Nanobody variants against a Francisella helix-turn-helix domain-containing protein

Target sequence: MTHRHLTLSNRYCIEELLKLGYSTLQISKKIGYSETTIKKELSRNSIKGKYDADTAQKLYESRRSSNNHKLSDR

Starting nanobody, numbered sequentially along the chain: QVQLQESGGGLVQTGGSLRLSCKASGRTSSLRVMAWSRQAPGKQREFVASIALDYPATYYSGSVKGRFTVSRDNAKETVYLQMNDLKPEDSAVYYCAAKENYPEWDDLSEYKYWGRGTQVTVSS

This is the structural model for those sequences.
Amino acid sequence: MTHRHLTLSNRYCIEELLKLGYSTLQISKKIGYSETTIKKELSRNSIKGKYDADTAQKLYESRRSSNNHKLSDR
Amino acid sequence: QVQLQESGGGLVQTGGSLRLSCKASGRTSSLRVMAWSRQAPGKQREFVASIALDYPATYYSGSVKGRFTVSRDNAKETVYLQMNDLKPEDSAVYYCAAKENYPEWDDLSEYKYWGRGTQVTVSS
């Protein structure tokens, strides 16, 4: 199973599709990620229930930086 | 073509609890967010709480956070508002609302569908 992370470009697409009222299933089909991935993105990377692509990207990068610190000693 | 029906309002003493329900019927597959608002006599309608229908996210006004819980039953398309530790200031007509997109969860002007409301009265 190949795991890939959402890109900033993906996050802009998600933001616009949310404004248009697309369901999480429809968004997943449009950008080529699983619905579970989309639901996790929205749950983890929104602030006060609002999704902003730049803010979501910063939250993702902060979380990934913390994880990389834990994995750095190999 | 969506109808919202609230129920569960009533009279309760300070410190008590009530559970409100809102059943959505009609063309509900287009709904993305549902919310509760309230309006006391002489005041503007205010946002209370909201919940996304497709993923696990909720949002609360500061005045009710920690006391109220919004939840949903996907099988019946019903949203609930559990109100605990009720205060006289919580007395109002509570309205259910729904919208077909996600942004602006706390902006009541963005909500397309509205119920008729249910009265909650909290006595001293």

All structures and binding outcomes here are computed predictions, not measurements.

1. What happens when the nanobody receives Y59Q, N101L and Y102D? Predicted binding is much weaker than for the starting design. Originally, Y59 in CDR2 rests against the target's K48, while in CDR3, N101 and Y102 hydrogen-bond to the target's backbone at K19 and L18. The variant has no reliable pose. Leucine's side chain cannot hydrogen-bond and both aromatic rings are gone, but these effects cannot be separated.

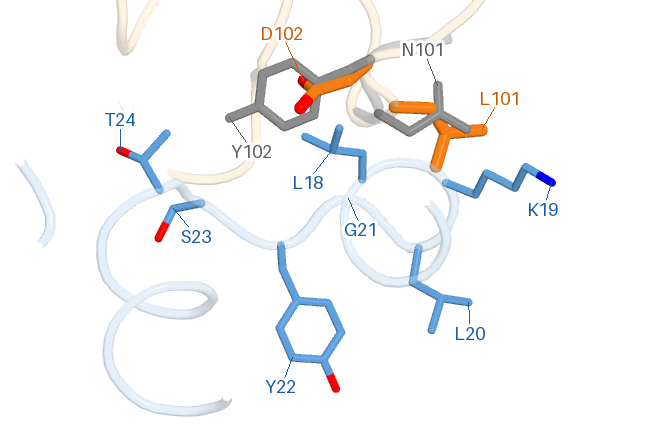
Y102D and N101L, overlaid on the earlier pose near target L18 and K19, with old side chains gray, new ones orange and target residues blue. Each close-up shows one of several predicted models, with close polar atoms joined by dashes; the text counts only contacts that most of the models share.

2. How do D54I, P56A and P103R fare? Together they are predicted to be strongly deleterious. In CDR2, D54 lies against the target's S23 and T24 and hydrogen-bonds to the T24 backbone, while P56 only grazes S43. In CDR3, P103 touches the target's K19. The variant's placement is uncertain, perhaps because isoleucine cannot supply that bond or arginine repels K19.

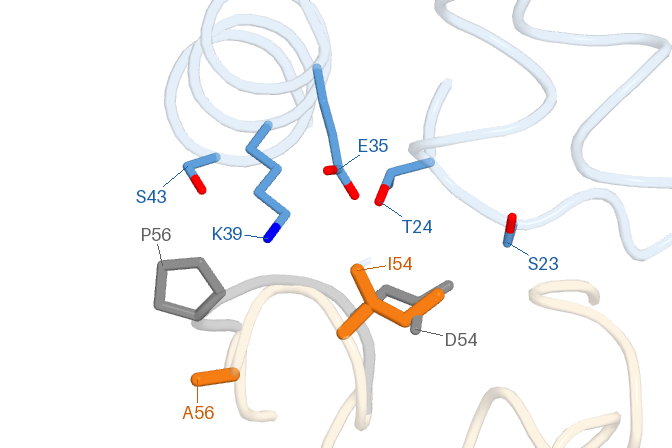
D54I and P56A, overlaid on the earlier pose near target S23, T24 and S43.

3. What does D106F do in CDR3? Predicted binding is weaker. D106 forms a salt bridge with the target's K50, which phenylalanine cannot do, and no dependable pose emerges. A hydrophobic ring may be poorly suited to this lysine-bearing loop.

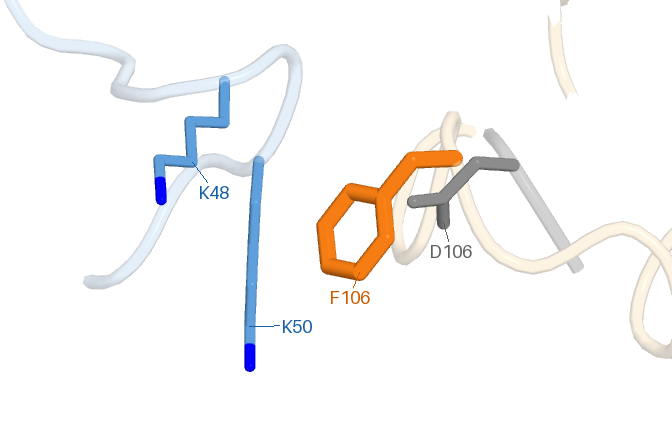
D106F beside target K48 and K50.

4. What comes of combining R32H, D54A and P56L? Predicted binding weakens sharply. R32 in CDR1 hydrogen-bonds to the backbone of the target's G21 and lies against G21 and S23. Histidine has less reach, and alanine lacks the group that could bond D54 to the target's T24. Either might matter, but without a settled pose the cause stays open.

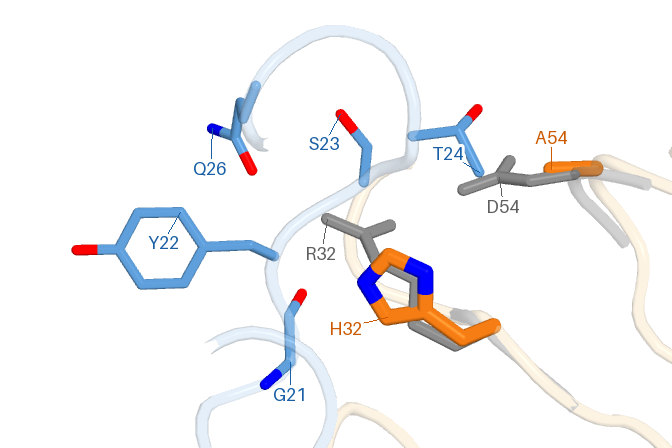
R32H and D54A, overlaid on the earlier pose near target G21, S23 and T24.

5. Where do Y55R, Y59T and D106N lead? The combination is predicted to be highly deleterious. Y55 in CDR2 sits against K39 and L42 on a target helix, where a ring can cover nonpolar carbon and arginine would bring like charges together. The variant also gives up the Y59 ring and the D106 charge. It cannot be placed reliably, and no single replacement can be blamed.

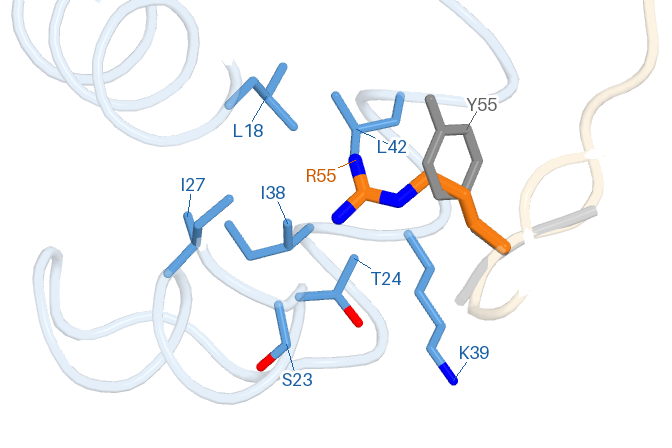
Y55R, overlaid on the earlier pose near target K39 and L42.

6. How does the nanobody respond to R32Y, D54N and Y59E? Predicted binding is far weaker. These positions originally meet the target around G21, T24 and K48 respectively, and the new contacts are uncertain. Although glutamate could in principle attract K48, the combination shows no benefit from it.

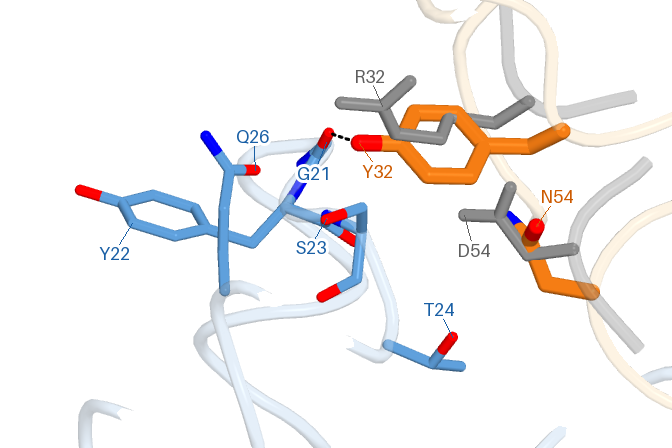
R32Y and D54N beside target G21, S23 and T24.

7. What is the effect of R32G alone? It is predicted to be strongly deleterious, leaving no convincing pose. Glycine removes the side chain that reaches the target's G21 and S23, and it makes the loop more flexible. This single replacement suggests that arginine helps anchor CDR1.

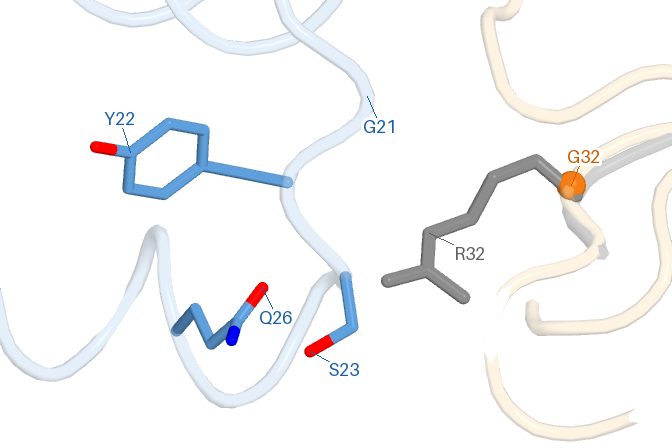
R32G, overlaid on the earlier pose near target G21 and S23.

8. What is the effect of P56T alone? Predicted binding is stronger, and this variant becomes the best design so far. Where proline only brushes the target's S43, T56 hydrogen-bonds to it through its own backbone. Proline lacks a backbone NH, so the gain may come from freeing that group or relaxing the loop. A56 and L56 also have an NH, but other replacements accompanied them.

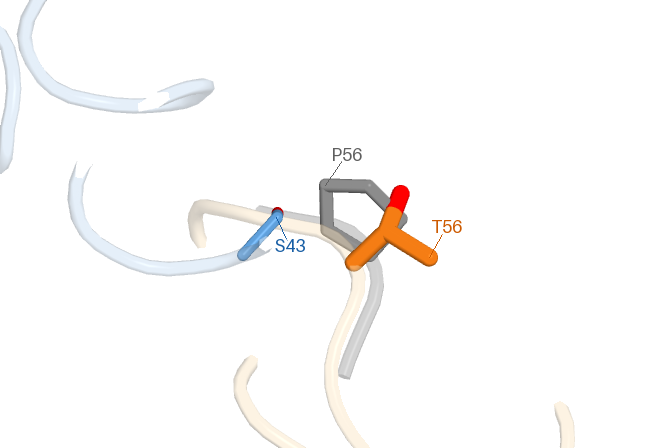
P56T beside target S43.

9. With T56 in place, what do A57K, T58S and Y102G do? Predicted binding falls well below that of the best design so far, and the pose is unresolved. A57 and T58 in CDR2 have no lasting target contact, whereas Y102 both leans on the target's L18 and bonds to it backbone to backbone. Glycine loses the ring and may loosen that pairing, though the CDR2 replacements could matter too.

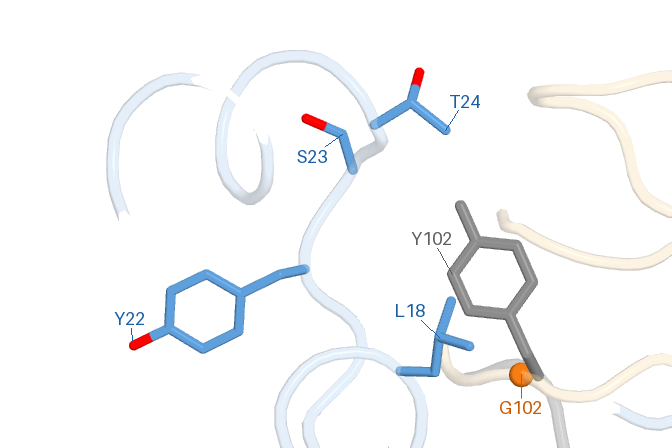
Y102G, overlaid on the earlier pose near target L18.

10. How do R32G, D54T and W105P fare together? They are predicted to be severely deleterious, with no trustworthy pose. W105 in CDR3 covers the target's G49 and hydrogen-bonds to its backbone, and proline offers neither a broad ring nor a donor. D54T also alters the partner of the target's T24. However, R32G was damaging alone and might account for the result.

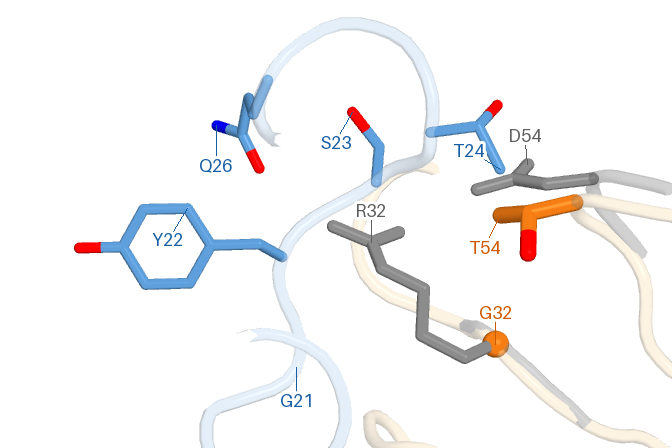
D54T and R32G, overlaid on the earlier pose near target G21, S23 and T24.

11. What follows from D54E, P103A and D106R? Predicted binding strengthens, making this the best design so far. E54 keeps the bond to the target's T24 backbone and also touches S23, while A103 keeps contact with K19 but loses L18. R106 trades the K50 salt bridge for contact with the target's K48 and a hydrogen bond to its backbone, despite the like charge of K50 nearby. The nanobody's Y59 and N101 also gain packing against G49 and K19 respectively. No one replacement can take the credit, but the D106 salt bridge appears dispensable, so its loss may not fully explain D106F.

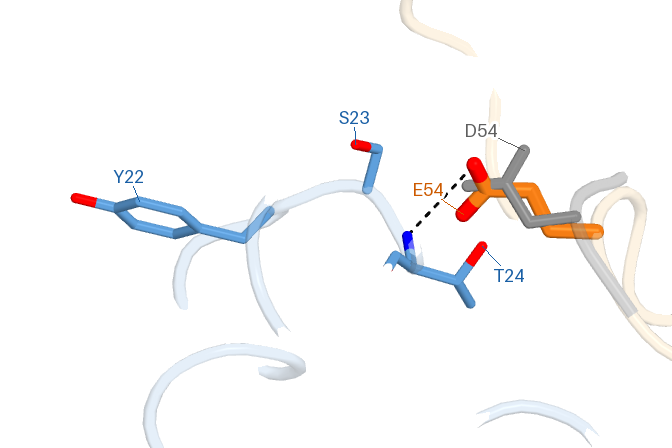
D54E beside target S23 and T24.

12. What does A57K do on its own in this design? Predicted binding is much weaker. A57 has no steady target contact and the variant has no reliable pose, so the contacts do not explain the drop. This replacement may also have contributed in variant 9.

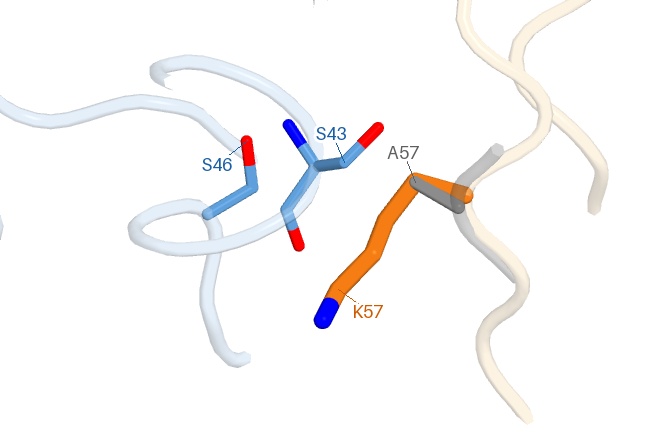
A57K, overlaid on the earlier pose near target S43 and S46.

13. Where do R32Y, N101D and Y102W lead? The set is predicted to be strongly deleterious, and its placement is uncertain. The original residues hydrogen-bond to the target's backbone at G21, K19 and L18. Tyrosine may not reproduce arginine's bond, aspartate lacks asparagine's donor, and tryptophan could crowd the site, but none is tested alone.

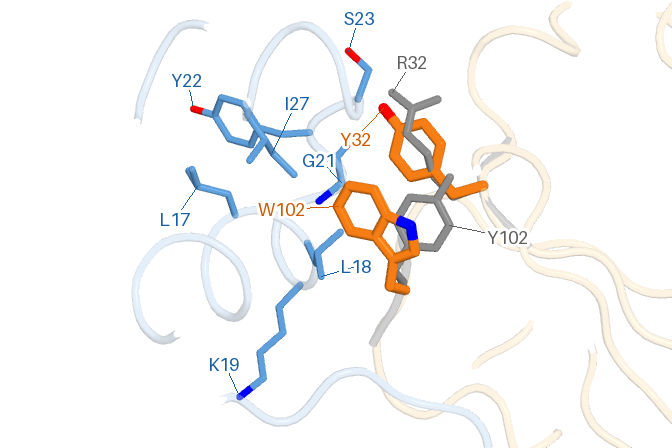
Y102W and R32Y, overlaid on the earlier pose near target L18, G21 and S23.

14. What comes of E54K, Y55D and Y59L in CDR2? Predicted binding weakens greatly. The variant reverses the charge facing the target's T24 and removes the rings that meet K39, L42, K48 and G49. With no settled pose, their shares of the loss are unclear.

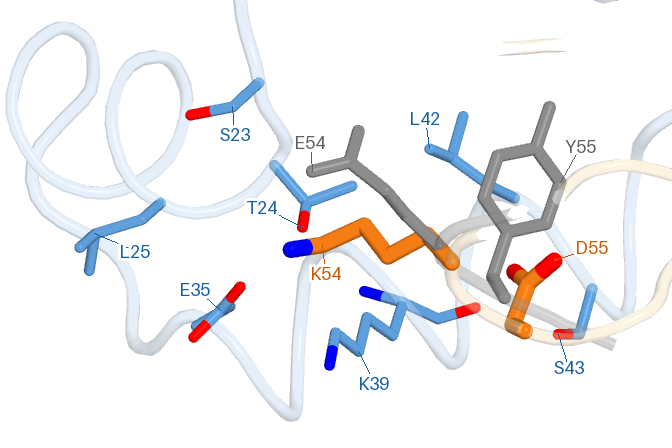
Y55D and E54K, overlaid on the earlier pose near target T24, K39 and L42.

15. And what does E54K do by itself? It is predicted to be highly deleterious, again without a dependable pose. Aspartate and glutamate both hydrogen-bond to the target's T24 backbone, probably as acceptors, a role lysine's side chain cannot fill. This replacement could suffice to explain variant 14.

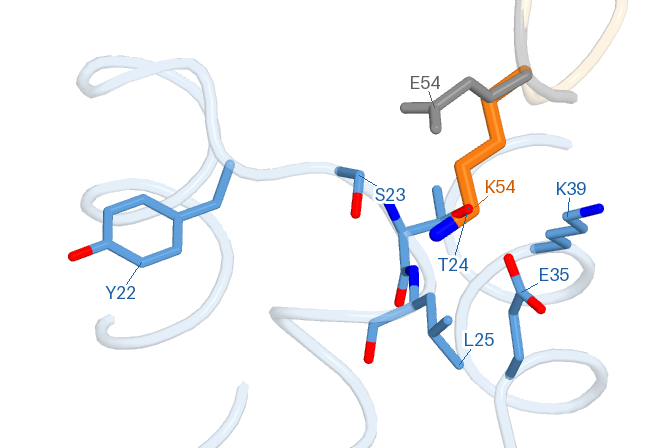
E54K, overlaid on the earlier pose near target S23 and T24.

16. How do A57G, A103S and R106D fare? Predicted binding is stronger, and all are kept. G57 makes no steady contact, and S103 touches the target's K19 as alanine did. D106 gives up arginine's contacts with K48 without regaining the K50 salt bridge, and the nanobody's Y59 loses its contact with G49. The contacts do not explain the gain, although less charge repulsion or a changed loop shape might contribute.

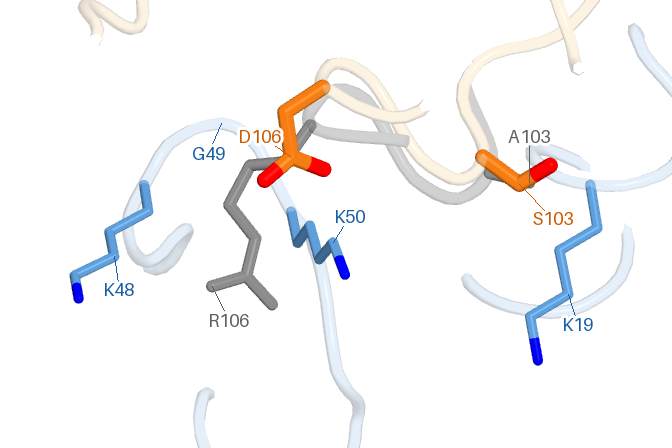
A103S and R106D beside target K19, K48 and K50.

Variant 16 is the best design overall, differing from the start by D54E, P56T, A57G and P103S. Its predicted binding is much stronger than the starting design's, and its modelled interface is moderately confident.

Final sequence: QVQLQESGGGLVQTGGSLRLSCKASGRTSSLRVMAWSRQAPGKQREFVASIALEYTGTYYSGSVKGRFTVSRDNAKETVYLQMNDLKPEDSAVYYCAAKENYSEWDDLSEYKYWGRGTQVTVSS

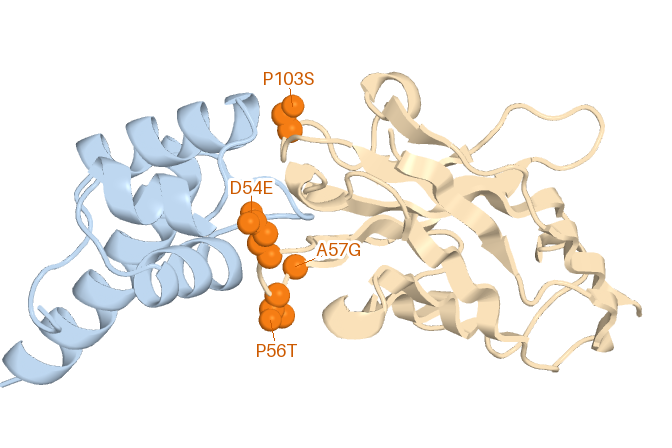
The final complex, with the target pale blue, the nanobody pale orange and side chains that differ from the start as orange spheres.

What does this target want from a binder? The predictions favor hydrogen bonds to its backbone, from the nanobody's R32 to G21, an acidic residue at 54 to T24, N101 to K19, Y102 to L18 and W105 to G49. They also favor threonine over proline at 56, where the nanobody's backbone bonds to the target's S43. Of these positions, only 32, 54 and 56 are supported by single replacements.

The favored designs keep aromatic Y55 against the target's K39 and L42, Y59 against K48, and Y102 and W105 in CDR3. Acidic E104, never varied, pairs with the target's K50. Small residues appear to suit nanobody positions 57 and 103, while 106 accommodates aspartate or arginine. The clearest things to avoid, according to the predictions, are glycine at 32, lysine at 54 or 57, and phenylalanine at 106.